# Nanobody design against a cobalamin biosynthesis protein from Bacillales

Target sequence: MTTWNLSETKHHVLICNGSSCMRKGGEEATQAFRDEITKLDLDSTIHTTRTRCNGRCKDACVAIVYPEGTWYKGLTPELSREIVQQHLVKGEIVEEAVIYQYENNSFTPPVNSKSIKGIEKPVKENV

Starting nanobody, numbered sequentially along the chain: DVQLVESGGGLVQPGGSLRLSCAASESIFISKPMAWYRQGPGEQRELVAVISLRGYSLYADSVKGRFTISRDNAKNMVYLLMSNLRPEDTAVYYCNRGGRDPWGQGTQVTVSS

The two are predicted to dock like this:
């Protein structure tokens, strides 16, 4: 059991380890993410969390990067390393893999995105 | 305890070369990546290159193939060898440990005919 000091953290990455993402190589993608972070001596500034399902299973494997709120799809070991190098080190979002960006007080797909829209959430009643 | 002193800047003609140096105090230098950033007039500070403790490096696309970052861990020194300089490389150059305080004064590089 570990309680990390996160005061120096500049990015928090949530890596989906839900069933669909794990079937699509989520373990290998997670390890590639973490290995690249360690290789670049970034463990104190980039924190990763394995999550259960994030509700985007047709985009498996997904990762979410904070503070920007960027959602990525189709993680492979290669894409995981690219996200670390381009986004987390260089500040350049890997545009072709983005599902959602946080802009204008909302999460929206990028312009010209071919992202799956997904199922509308039901309206809940006040009772 | 962490101090950063950049040096080696100057005026150079296009196509020329410069070698920047960064002296860091004996702080946590060996446990962190070191980087060079630059800031042109009216611009935000941008990453130029980064090097890990074990020597793995990454470069901004605009300088790849022209700049080389290196470090001497025994001396707590970081270097940036800049070759084939262009006017667009004109900026104040800073070394830093991952984009965090403290920052040094920087060293001015001016590339001009």
């Amino acid at each position: 059991m570990t309680t990390w000091n996160l005061s120096e953290t500049k990015h928090h990455v949530l890596i989906c380890n839900g069933s669909s993402c794990m079937r699509k190589g989520g373990e290998e993608a997670t390890q590639a993410f973490r290995d690249e972070i360690t290789k670049l001596d970034l463990d104190s500034t980039i924190h990763t969390t394995r999550t259960r399902c994030n509700g985007r299973c047709k985009d498996a494997c997904v990762a979410i990067v904070y503070p920007e709120g960027t959602w990525y799809k189709g993680l492979t070991p290669e894409l995981s390393r690219e996200i670390v190098q381009q986004h987390l080190v260089k500040g350049e979002i890997v545009e072709e893999a983005v599902i959602y960006q946080y802009e204008n007080n909302s999460f929206t797909p990028p312009v010209n995105s071919k992202s799956i829209k997904g199922i509308e959430k039901p309206v809940k009643e006040n009772v | 305890d962490v101090q950063l002193v950049e040096s080696g800047g100057g005026l150079v003609q296009p196509g020329g070369s410069l070698r920047l140096s960064c002296a860091a105090s004996e702080s946590i230098f060996i446990s962190k990546p070191m980087a060079w950033y630059r800031q042109g007039p009216g611009e935000q500070r941008e990453l130029v290159a980064v090097i890990s403790l074990r020597g793995y490096s990454l470069y901004a696309d605009s300088v790849k193939g022209r700049f080389t970052i290196s470090r001497d861990n025994a001396k707590n020194m970081v270097y940036l060898l800049m070759s084939n300089l262009r006017p667009e490389d004109t900026a104040v150059y800073y070394c830093n440990r991952g984009g965090r305080d403290p920052w040094g004064q920087g060293t001015q590089v001016t590339v001009s005919s």

All structures and binding outcomes described here are computed, and none comes from an assay.

## CDR3 and the flanking loops

As a result of G98->L/G99->L, predicted affinity is gained. The binder's backbone hydrogen bond to target K10 passes from position 98 to 99, while L98 settles against target L42 and V89, and L99 against T45. The leucines probably cover nonpolar surface that glycine leaves open. This variant becomes the working design, the best so far and the basis for further edits and comparisons.

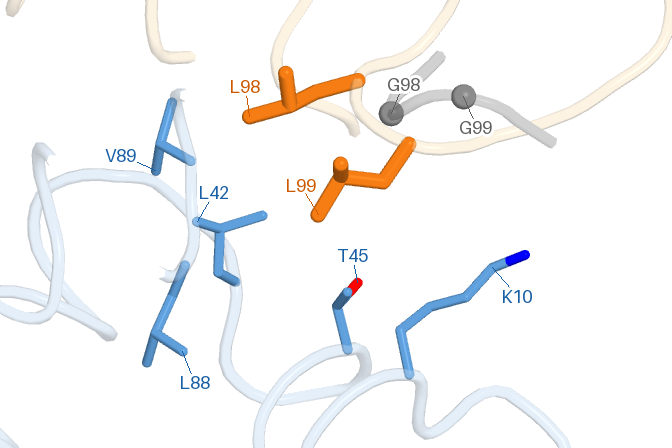
G98->L/G99->L near target K10, L42 and V89, with old side chains gray, new ones orange and target residues blue. Throughout, dashed lines are the polar contacts of just the one model drawn; the text counts only contacts that most of the models share.

The binder is next altered by K32->N/R100->F, and its modelled grip tightens. N32 gives up a salt bridge to target E8. F100 trades arginine's hydrogen bonds for contact with target E8, K10 and T45, removing a positive charge beside K10. Binder L99 loses its backbone bond, but P33 gains contact with target L40 and L42. Both edits are carried forward.

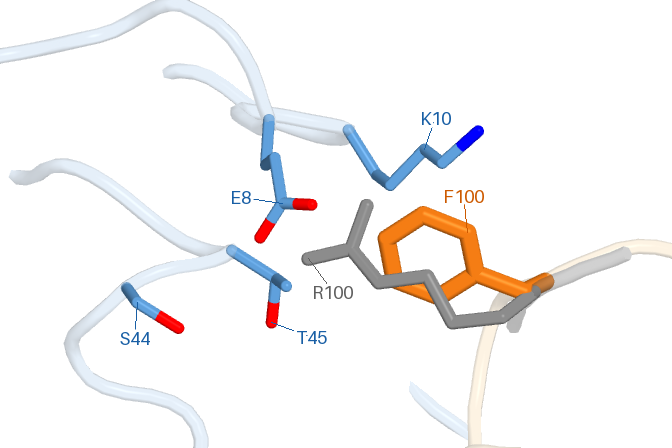
R100->F beside target E8, K10 and T45.

The predicted outcome for Y56->D/F100->G, against the working design, is a large loss. Y56 hydrogen-bonds to target E36 and Q85 and rests against K39 and L40, whereas aspartate keeps only the K39 contact. G100 makes no lasting contact. Losing either ring could explain the result.

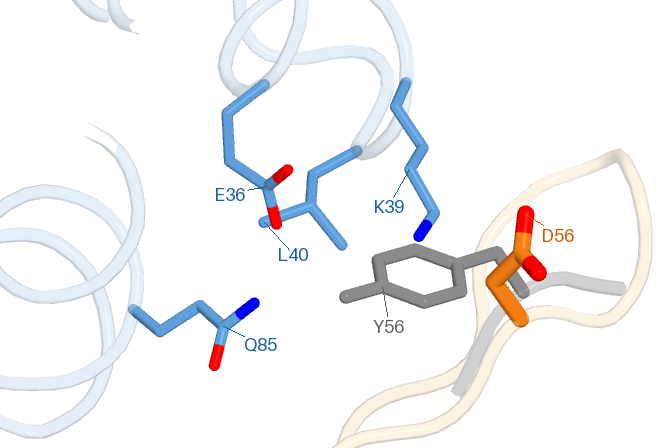
Y56->D with target E36, K39, L40 and Q85.

With S52->Y/L99->G, much of the expected affinity is lost, and the binder can no longer be placed reliably. In the working design, S52 touches target L40, and L99 lies against target K10, L42 and I46. Tyrosine may crowd the first site while glycine empties the second.

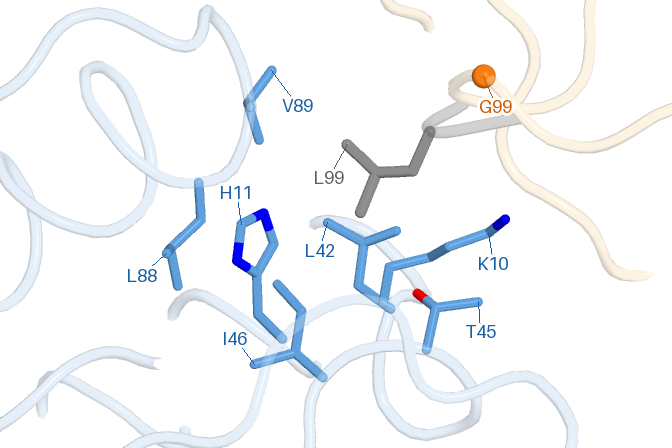
L99->G, overlaid on the earlier pose, near target K10, L42 and I46.

The edits R54->M/L98->F/F100->Y loosen the predicted grip. Position 54 only grazes target D41 either way, and F98 retains contact with target L42 and V89. Y100, however, loses the phenylalanine's contacts, and binder L99 leaves target L42, suggesting a less snug CDR3.

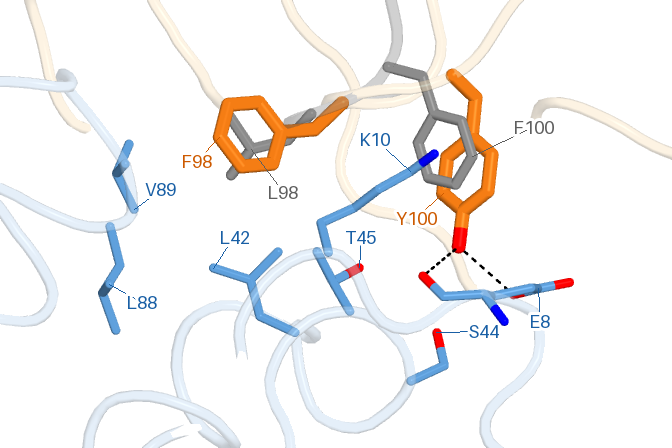
L98->F/F100->Y near target E8, K10, L42 and V89.

## Contacts from target E8 to K90

For P33->H/L53->H, the computed outcome is a large loss, with no dependable binding pose. P33 sits against target L40, D41 and L42, and the backbone of L53 hydrogen-bonds to target D41. Two imidazole rings may be hard to fit so close to this loop.

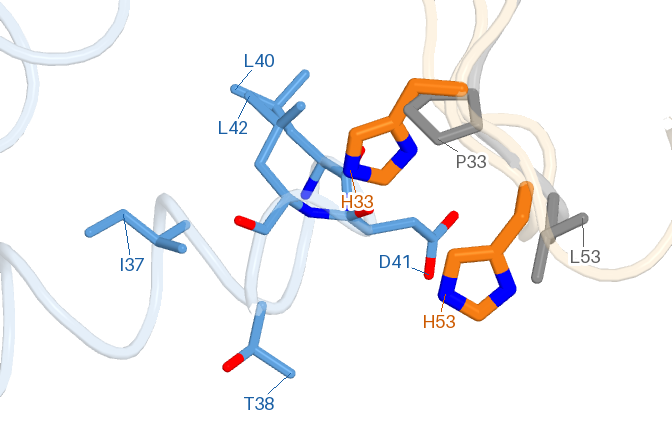
P33->H/L53->H, overlaid on the earlier pose, beside target L40, D41 and L42.

As a result of R97->M/L98->W, predicted affinity falls sharply. Neutral methionine cannot keep R97's salt bridge to target E8. W98 still reaches target L42 and V89, but binder P33 and L99 both lose L42, perhaps displaced by the larger ring.

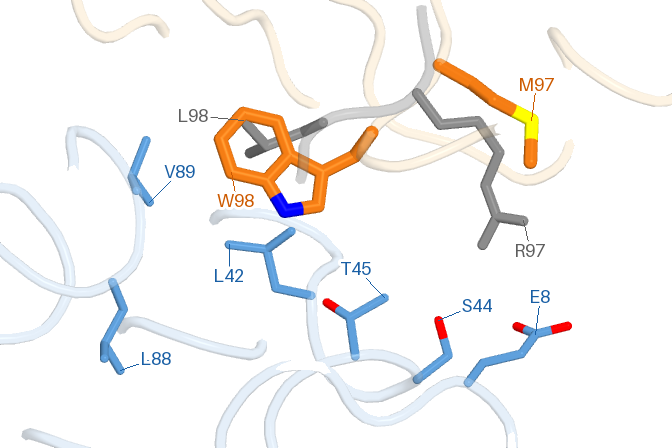
R97->M/L98->W near target E8, L42 and V89.

The binder is altered by Y59->P/R97->K/F100->Y, and its modelled hold is greatly weakened. P59 preserves the backbone hydrogen bond to target K90. K97 loses the bridge to target E8 despite keeping the charge, so arginine's reach or shape may matter. Y100 again fails to stay on the target.

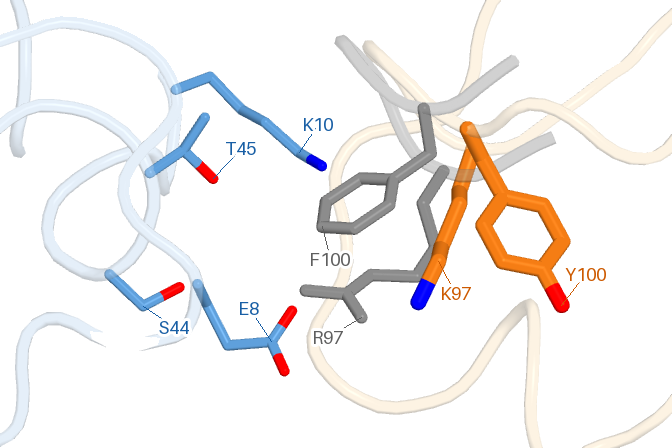
R97->K/F100->Y beside target E8, K10 and T45.

The expected result of Y56->H/S57->T/L99->R is a large loss. H56 keeps only target K39, and position 57 remains out of steady contact. R99 replaces leucine's nonpolar contacts with hydrogen bonds to target K10, H11 and L88. Such bonds must repay the cost of shedding water, and here they do not rescue the variant.

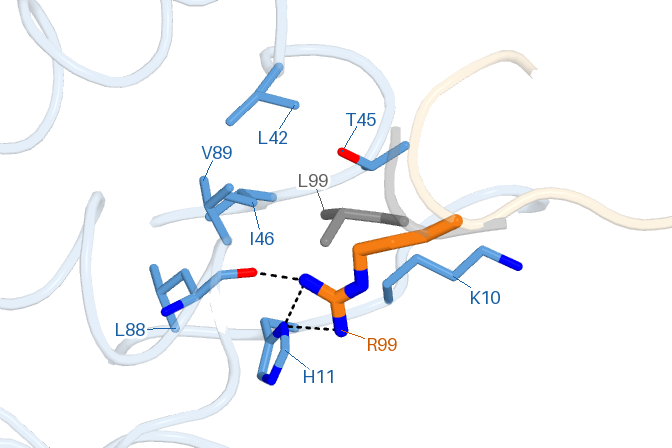
L99->R among target K10, H11, L42 and L88.

With L58->V/F100->M, computed affinity drops steeply. L58 spans target L40, Q85 and V89, but the shorter valine reaches only Q85. M100 merely brushes target K10. Both edits retain hydrophobic character, so length and shape probably count as well.

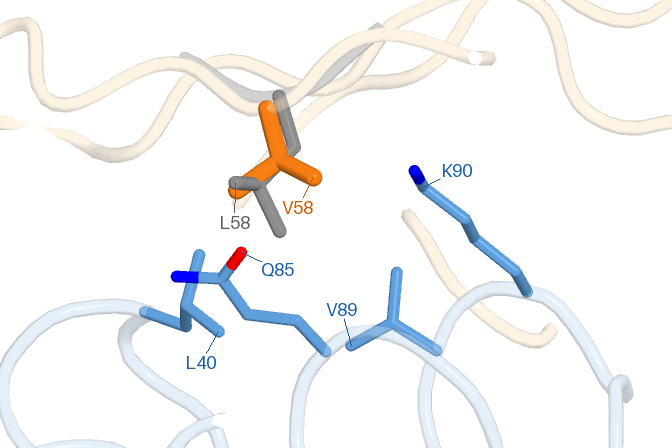
L58->V facing target L40, Q85 and V89.

The edits R97->T/L99->Y loosen the predicted grip considerably. T97 loses the salt bridge to target E8, and Y99 lies against target K10 and T45, no longer reaching L42 or I46. Neighbouring F100 also parts from target E8 and T45, suggesting that these CDR3 positions depend on one another.

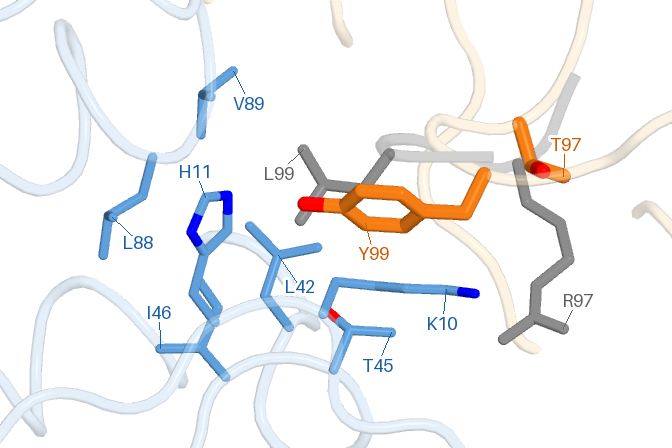
L99->Y, from R97->T/L99->Y, near target K10, L42, T45 and I46.

## The loop around target D41 and its surroundings

The modelled outcome for P33->A/L53->R/R54->K is a gain. A33 exchanges proline's nonpolar contacts for a backbone hydrogen bond to target D41, plausibly through the amide hydrogen that proline lacks. R53 keeps leucine's contacts with D41 and adds a salt bridge, while K54 makes no lasting contact. Binder R97 also gains a hydrogen bond to target S44. Better pairing with the aspartate is a likely explanation, although no edit is tested alone. All three enter the working design.

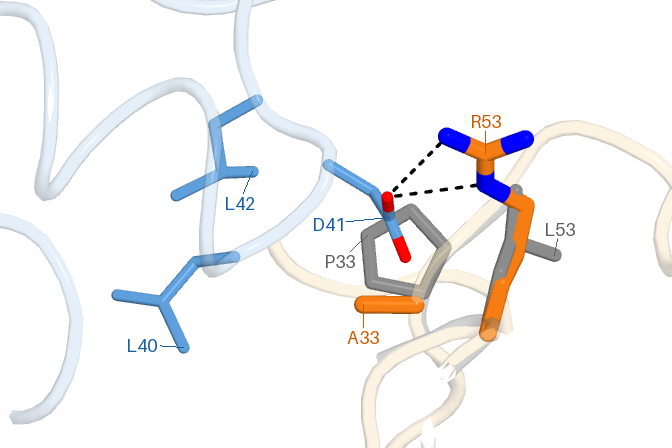
P33->A/L53->R beside target L40, D41 and L42.

As a result of N32->L/R97->Y, predicted affinity is lost. Position 32 stays at the fringe, skimming target D41 and S44. Y97 forfeits both the salt bridge to target E8 and the hydrogen bond to S44, which seems the likelier cost.

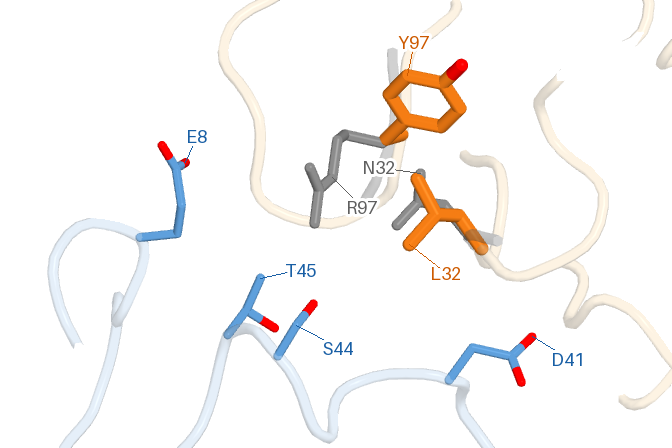
N32->L/R97->Y near target E8, D41 and S44.

The binder is altered by S31->K/R97->H/F100->Q, and its expected grip becomes far looser. K31 finds no steady partner, H97 loses both of arginine's interactions, and Q100 only grazes target E8 and K10. Binder L99 loses its nonpolar contacts too, leaving much of CDR3 disengaged.

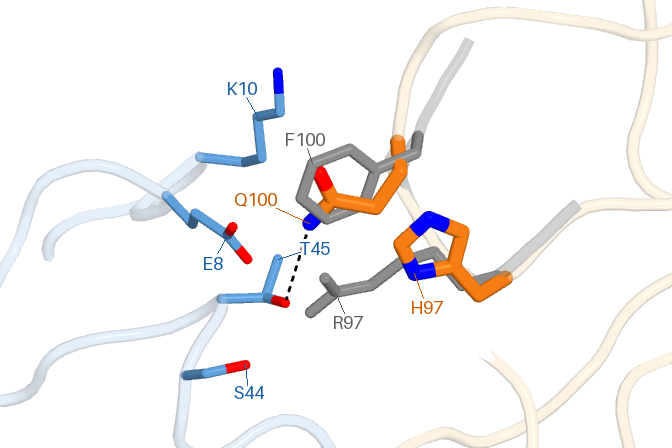
R97->H/F100->Q with target E8, K10 and S44.

For Y59->Q/F100->D, the predicted outcome is a loss. The backbone bond from position 59 to target K90 survives. D100 might seem a natural partner for target K10, but it scarcely meets the lysine and gives up the ring's broad contact.

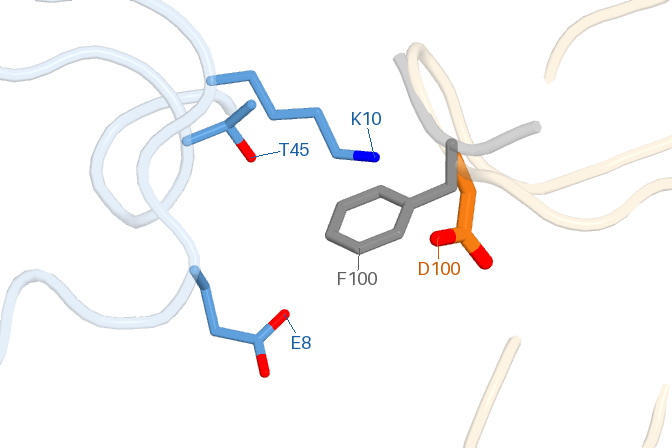
F100->D beside target E8, K10 and T45.

With N32->D/Y59->W/L98->T, computed affinity declines. D32 remains peripheral, and W59 maintains the backbone bond to target K90. The smaller, more polar T98 touches target L42 but loses V89, and binder L99 leaves L42, probably thinning the hydrophobic contact.

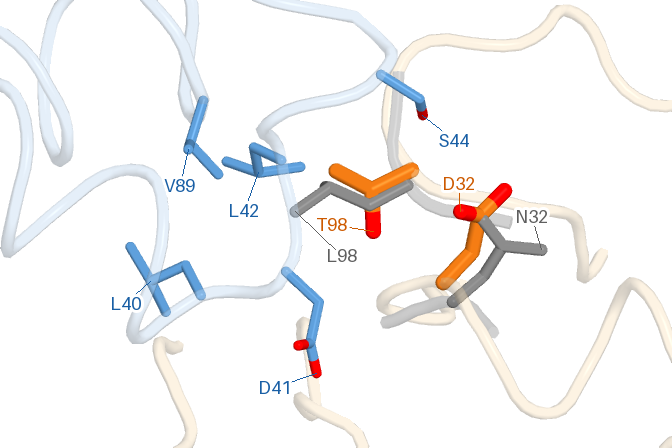
N32->D/L98->T near target D41, L42 and V89.

The edits Y56->E/Y59->W/L99->H weaken the modelled hold greatly. E56 keeps only target K39 and brings a negative charge toward target E36, while W59 again preserves the backbone bond. H99 hydrogen-bonds to target T45 and L88 but gives up L42. As with arginine at 99, the added polar bonds accompany the loss of Y56, so the costs cannot be separated.

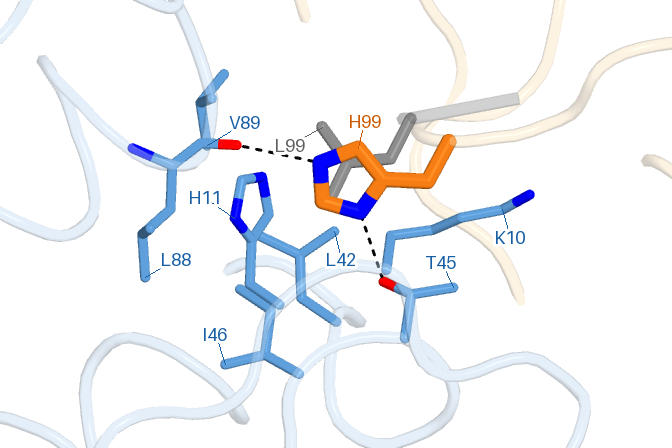
L99->H among target K10, L42, T45 and L88.

## The complete interface

The best design overall carries K32->N/P33->A/L53->R/R54->K/G98->L/G99->L/R100->F. It is predicted to bind far better than the starting nanobody, and its interface is modelled with confidence.

Final sequence: DVQLVESGGGLVQPGGSLRLSCAASESIFISNAMAWYRQGPGEQRELVAVISRKGYSLYADSVKGRFTISRDNAKNMVYLLMSNLRPEDTAVYYCNRLLFDPWGQGTQVTVSS

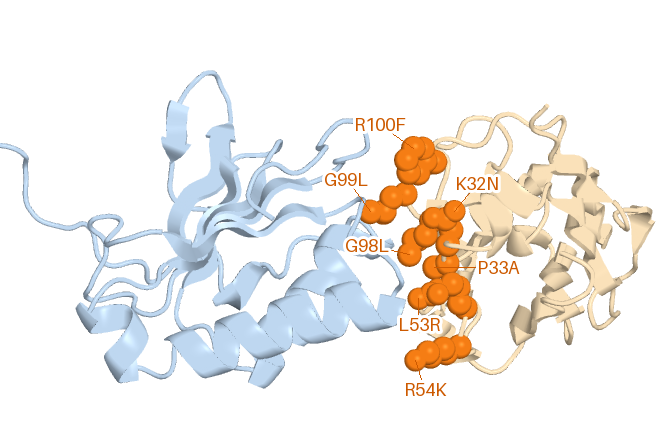
The final complex, with the target pale blue, the binder pale orange and side chains that differ from the start as orange spheres.

Since every variant combines edits, preferences at individual positions are inferences. The predictions favor a hydrophobic CDR3 tip, with L98 against target L42 and V89, L99 against target K10, L42 and I46, and F100 across target E8, K10 and T45. In CDR2, they favor Y56, which offers a ring to target K39 and L40 and a hydroxyl to E36 and Q85, together with L58 against target L40 and Q85.

Around these contacts, the favored design pairs arginines with target acids: R97 with E8, and R53 with D41, which also bonds to the backbone of the small A33. In the framework, L47 meets target V89 and K90, and D61 forms a salt bridge with K90. Position 59 bonds to that lysine through its backbone with every side chain tried, although none of those variants improves predicted binding.

The predictions argue against replacing Y56, R97 or F100, even with close relatives, and against shortening L58. They also disfavor swapping the leucines at 98 and 99 for aromatic or polar residues, and placing histidines at both 33 and 53. New hydrogen bonds are best sought where they leave the fitted nonpolar contacts of CDR3 and Y56 intact.